# Substitutions in a minibinder for V-ATPase subunit E

The surface this binder covered was largely helical, a stretch of hydrophobic side chains bordered by charged ones, with a short strand at one edge. It belongs to V-ATPase subunit E from Thermoplasmatales archaeon E-plasma. All structures and binding outcomes here were computed, not measured.

Target sequence: MEEVRQGSNERQKEAIRQSSEKEIDNIRKEFKSKLASDLEITERRERDSINMEKNSMILKKKTEIVSSLLENLNIRLPELRRNDKYELILSDSLKVAERDLGKDFIVKCAPEDAEILGKKMKEIKIQKDPAIRLGIICNSANGERIIDFRVDRLFKEVRQELEAMILENIGAN

Starting binder: SNNDEGWGGLSRAQQQDFKRRFMRVLIDFVATNPDIYDPQHDKVGEVLALLGIDADPDEVRAALNGMLARMAAQL

The two are predicted to dock like this:
């Protein structure tokens, strides 16, 4: 009776001790898991914040380069006259004007461009206008229709689209 | 402002077709004159340093010019 009772008491004490040790181990495991999870979340948040700041600075620099490009391009538009593509702008302008205004339209141009234009189109009607820096203005014979192909005006019209295209293509690579 | 002012009787599609050809010429002009986008030869280097890229700025400018030339060809 007493020996069986002592054996039962010792087994009960050992069972309680084992249960307590298991509970403590579970608490330790849960704490370590929680700590690892909290550290992982914190590290991810810090990494994301650094990446956002870096991407913001990169975008700012790209935008500054493209904006400076368009400002410098605007200032240097007069140099386009010496570029071999300038005659293409003039030829294209004349072709579009003839199609829309008819064959007898009148061309206003810078004095420097009159000779080139005369070579491009037979029997062209040219008015030299020193106020025109670059490109041409085309008037229908009756004066009712005007197409303004001045380069500075055209640049204003395309500036935003051009900026967006360049900015997008810088990032594409 | 009035988008059709100064375009005679051209439709919006015709206006856009001309604008695209004009933009092609401008992009080609920039591609053949790289000092337009980096006149002091320091902006490409600043971006490379920001990104931690160890590259020759002159080679990067040549690659940018190549990109601009391809962009012009697509217009």
């Amino acid at each position: 009776m007493e020996e069986v009772r002592q054996g039962s008491n010792e087994r009960q004490k050992e069972a309680i001790r084992q249960s307590s040790e298991k509970e403590i181990d579970n608490i330790r495991k849960e704490f370590k898991s929680k700590l690892a999870s909290d550290l992982e979340i914190t590290e991810r948040r810090e990494r994301d914040s650094i990446n956002m700041e870096k991407n913001s600075m990169i975008l700012k620099k790209k935008t500054e380069i493209v904006s400076s490009l368009l400002e410098n391009l605007n200032i240097r538009l007069p140099e386009l006259r010496r570029n071999d593509k300038y005659e293409l702008i003039l030829s294209d302008s004349l072709k579009v004007a003839e199609r829309d205004l008819g064959k007898d339209f009148i061309v206003k141009c810078a004095p420097e461009d009159a000779e080139i234009l005369g070579k491009k189109m037979k029997e062209i009607k040219i008015q030299k206008d020193p106020a025109i820096r670059l490109g041409i203005i085309c008037n229908s014979a009756n004066g009712e229709r005007i197409i303004d192909f001045r380069v500075d005006r055209l640049f204003k019209e395309v500036r935003q689209e051009l900026e967006a295209m360049i900015l997008e293509n810088i990032g594409a690579n | 402002s009035n988008n059709d002012e100064g375009w005679g009787g051209l439709s919006r599609a015709q206006q856009q077709d001309f604008k695209r050809r004009f933009m092609r010429v401008l992009i080609d002009f920039v591609a053949t004159n790289p000092d337009i986008y980096d006149p002091q030869h320091d902006k490409v280097g600043e971006v490379l340093a920001l990104l931690g890229i160890d590259a020759d700025p002159d080679e990067v400018r040549a690659a940018l010019n190549g990109m601009l030339a391809r962009m012009a060809a697509q217009l």

The 75-residue binder laid an N-terminal loop against the target's strand and brought three helices to the neighbouring surface. Each design made substitutions in the best binder so far, called the parent, and was compared with it.

1. R21Y changed a residue in the binder's first helix that formed a salt bridge with target D92. The substitution was predicted to be binding-neutral, and the parent stayed. The tyrosine packed against target I89 and D92 and hydrogen-bonded to D92 and the backbone of L88 and I89, perhaps making up for the lost charge pair.

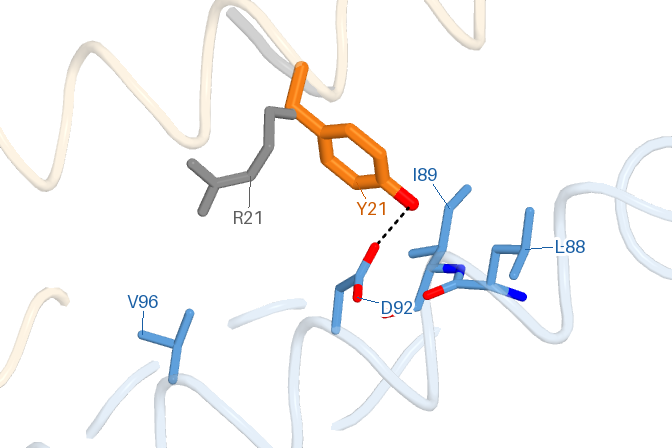
R21Y beside target L88, I89, D92 and V96, with the old side chain gray, the new one orange and target residues blue. Each close-up shows one of several predicted models, with close polar atoms joined by dashes; the text counts only contacts that most of the models share.

2. F29Y/L51V altered a phenylalanine lying against target L73, E79 and L80, and a leucine touching target I58. Together they left predicted binding about where it was, so neither was kept. Y29 held on to target L73 and L80 and traded E79 for N83, while V51 met target K61. Their separate effects could not be told apart.

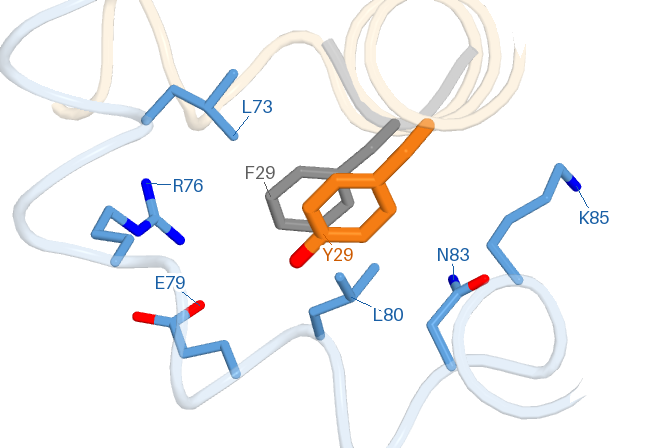
F29Y with target L73, R76, E79, L80, N83 and K85.

3. R21N returned to the arginine paired with target D92. This variant seemed, in the model, to bind about as strongly as the parent, which remained in place. Asparagine only grazed D92. With the tyrosine result, this suggested that the salt bridge was dispensable.

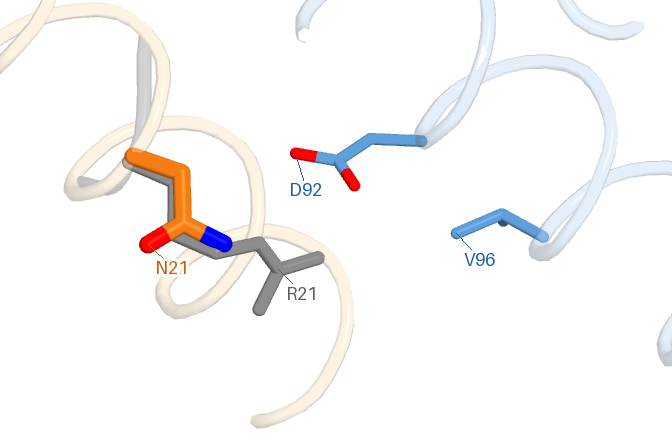
R21N with target D92 and V96.

4. R20I replaced a first-helix arginine that brushed target E161. I'd call it neutral for predicted binding, and it was not carried forward. Isoleucine made no lasting contact with the target, so the position probably contributed little with either side chain.

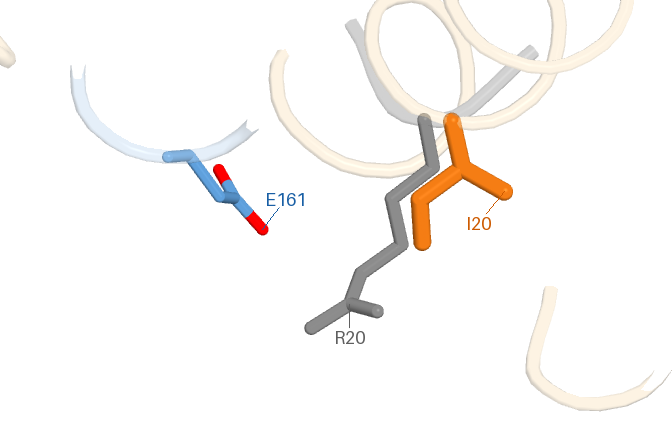
R20I with target E161.

5. E5H changed a binder loop residue whose backbone hydrogen-bonded to target R153. The computed effect was neutral, leaving the parent unchanged. Histidine kept the same bond, as one might expect of a main-chain contact.

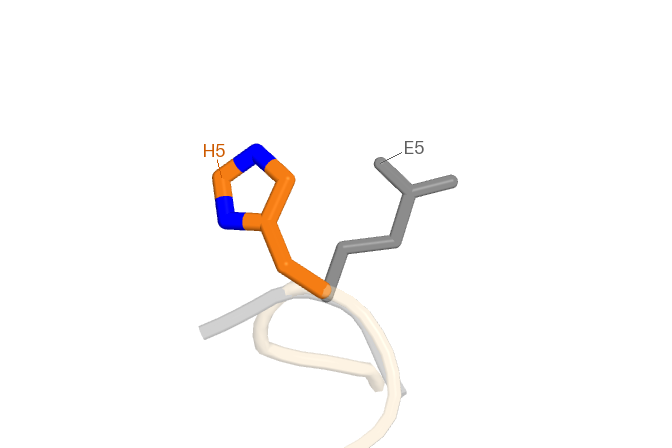
E5H, with no target residue near enough to be drawn.

6. P39F swapped a proline in the binder's second helix that hardly reached target N72. It strengthened predicted binding and became the parent. The phenylalanine packed against target S68 and N72, and binder Q40 and V44 picked up target I65. The ring probably covered surface that proline had left open, and removing a proline may also have suited the helix.

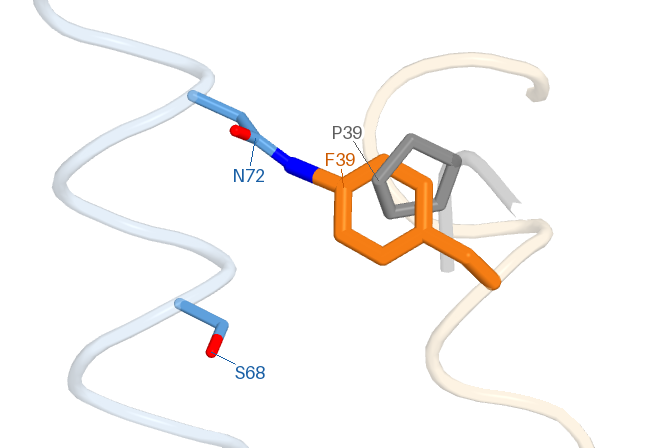
P39F with target S68 and N72.

7. G6L added a side chain to a loop glycine whose backbone hydrogen-bonded to target D148 and R153. The variant appeared to match the parent in modelled binding and was set aside. Leucine kept the D148 bond and packed against both residues, but the backbone bonds from binder positions 5 and 6 to R153 disappeared. The gains and losses may have cancelled.

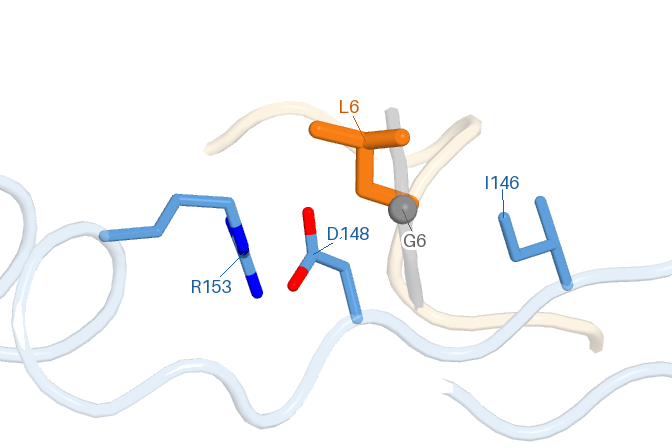
G6L with target I146, D148 and R153.

8. D28H/N33D changed an aspartate salt-bridged to target K85 and a loop asparagine in slight contact with target R76, E79 and N83. I'd call the pair a winner for predicted binding, and both entered the parent. H28 hydrogen-bonded to target D84 while packing on K85, D33 formed a salt bridge with target R76, and binder T32 gained a hydrogen bond to target N83. A better match to this polar rim seemed likely, though neither substitution was tested alone.

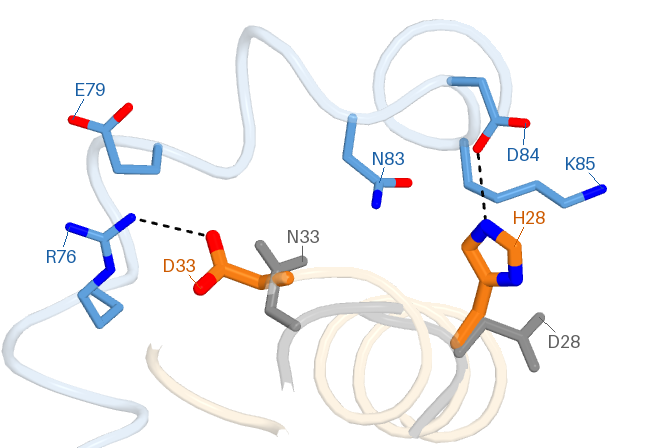
D28H/N33D with target R76, E79, N83, D84 and K85.

9. Q74N shortened a glutamine in the binder's third helix that hydrogen-bonded to target N169. It was a large predicted loss for binding, and the parent stood. Asparagine found no steady partner, presumably because its amide fell short. The distant hydrogen bonds from binder H28 and T32 also vanished, so the cost may not have been purely local.

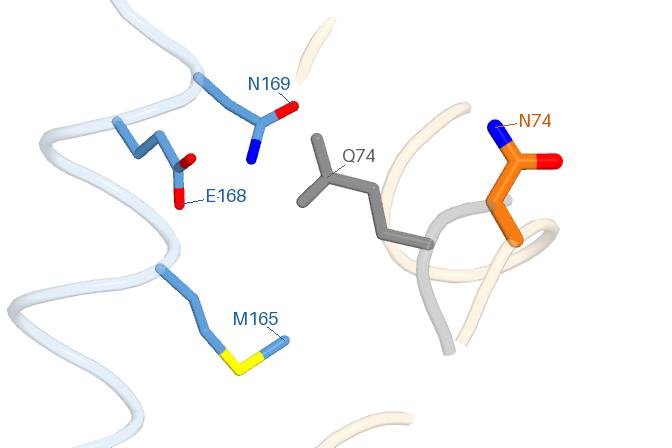
Q74N with target M165, E168 and N169.

10. E46T replaced a second-helix glutamate that by then only skimmed target I65. It sharply weakened predicted binding and was dropped. Threonine had no stable target contact, and binder K43 and R70 lost contacts with target L69 and A172. Threonine's branched side chain may have disturbed the helix, but the contacts alone did not account for so large a fall.

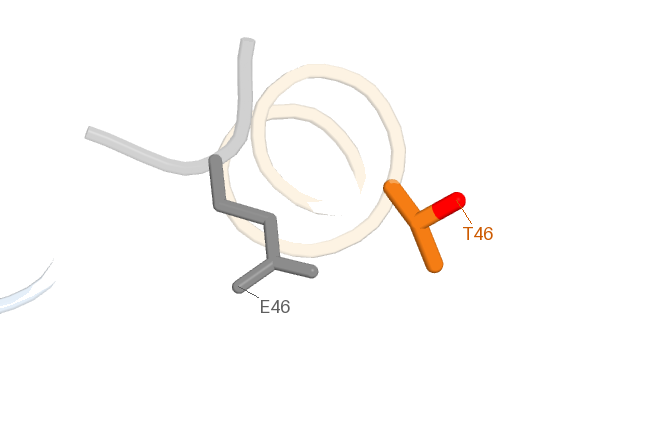
E46T, with the old binder laid onto the new pose and no target residue close enough to draw.

11. E5A revisited the loop glutamate whose backbone bonded to target R153. This variant seemed to bind far less strongly than the parent in the prediction, and it was discarded. The backbone bond survived, although distant packing shifted, including that on target L69. Histidine had been tolerated here in an earlier parent, so a need for negative charge seemed unlikely, and the contacts offered no clear explanation.

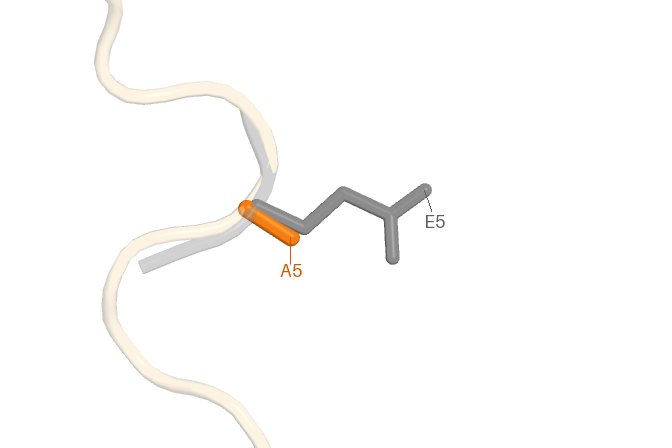
E5A, with no target residue within drawing range.

12. L50A trimmed a second-helix leucine that packed against target K61. I'd call it a heavy loser for predicted binding, so the leucine stayed. Alanine scarcely reached K61, and binder F39 and K43 lost their packing on target L69. Leucine resting on the lysine's hydrocarbon stem may have helped seat the whole helix.

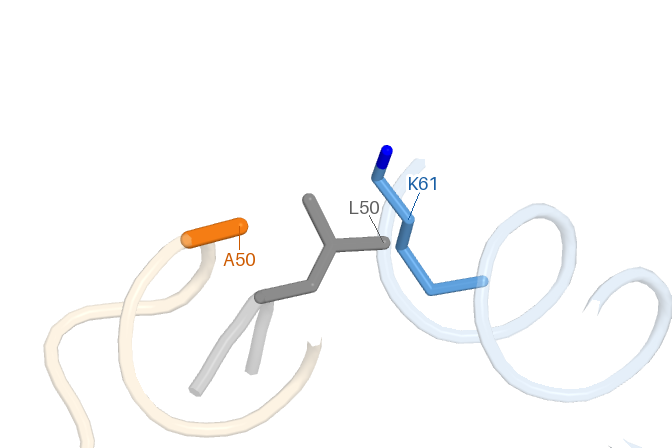
L50A with target K61, the old binder laid onto the new pose.

13. M71D put an acid in place of a third-helix methionine nestled against target M165, I166 and N169. The result was a large loss for modelled binding, and the parent was retained. Aspartate made no consistent target contact. A short, charged side chain was probably a poor fit for this mostly hydrophobic patch.

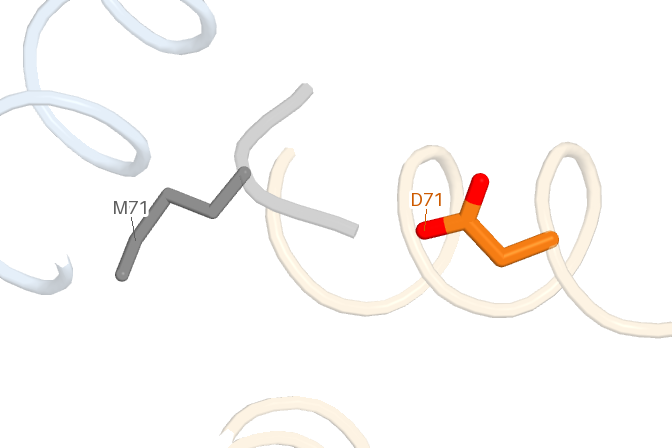
M71D, with the old binder laid onto the new pose and no target residue near enough to show.

14. Q40F replaced a second-helix glutamine that packed on target L69. It improved predicted binding and was carried forward as the parent. Phenylalanine packed on the same leucine, while binder L50 gained target K62 and binder R70 let go of target A172. A nonpolar ring was probably a better partner for leucine than a polar amide had been.

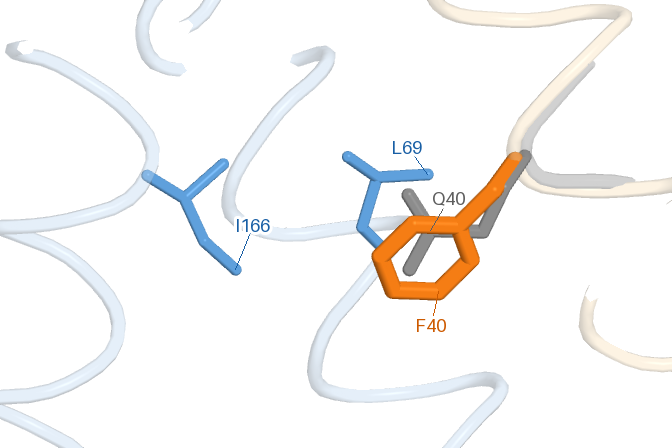
Q40F with target L69 and I166.

15. K43V/V47Y changed a second-helix lysine lying on target I65 and L69, and a valine touching target K62, I65 and I170. The variant looked about as strong as the parent in computed binding and was not adopted. Both new side chains kept those partners, and Y47 also reached target G171, while binder L50 lost target K62. Much the same surface stayed covered, which may explain the tie.

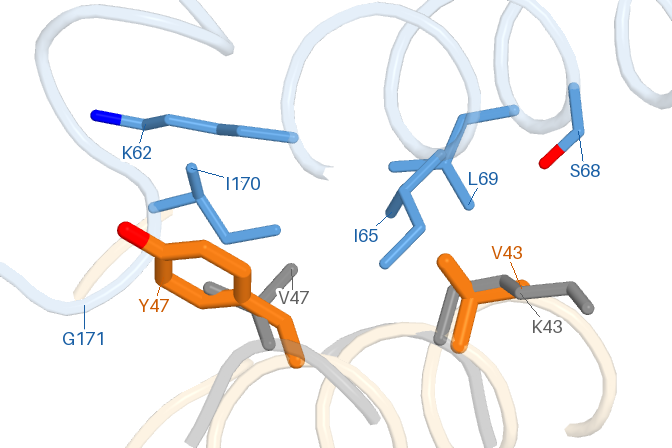
K43V/V47Y with target K62, I65, S68, L69, I170 and G171.

The best binder was design 14, carrying D28H/N33D/P39F/Q40F. It was predicted to bind far better than the starting binder, with a confidently modelled interface.

Final binder: SNNDEGWGGLSRAQQQDFKRRFMRVLIHFVATDPDIYDFFHDKVGEVLALLGIDADPDEVRAALNGMLARMAAQL

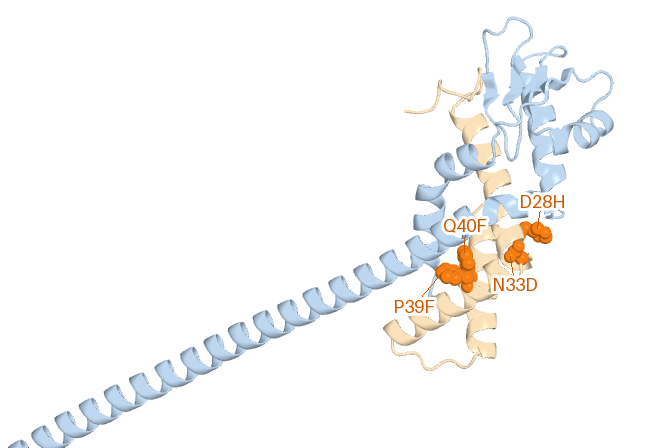
The final complex, with the target pale blue, the binder pale orange and side chains that differ from the start as orange spheres.

Overall, the predictions favored broad hydrophobic coverage with polar contacts at the rim. Binder W7, F18, F22 and M23 covered the patch around target L154, F155 and V158, while the loop backbone bonded to target I146, D148 and R153. These side chains were never varied, so their importance rested on contacts alone.

The substitutions pointed to aromatic rings at binder positions 39 and 40, against target S68, L69 and N72. They also favored keeping leucine at 50 beside target K61, a long nonpolar residue at 71 against target M165 and I166, and glutamine at 74 to reach target N169. H28 and D33 were favored as a pair near target D84, K85 and R76, although the D33 salt bridge was absent from the final model. Binder positions 6, 20 and 21 tolerated the replacements tried. The changes to avoid, by prediction, were shortening binder L50 or Q74, putting aspartate at 71, and, for less clear reasons, E46T and E5A.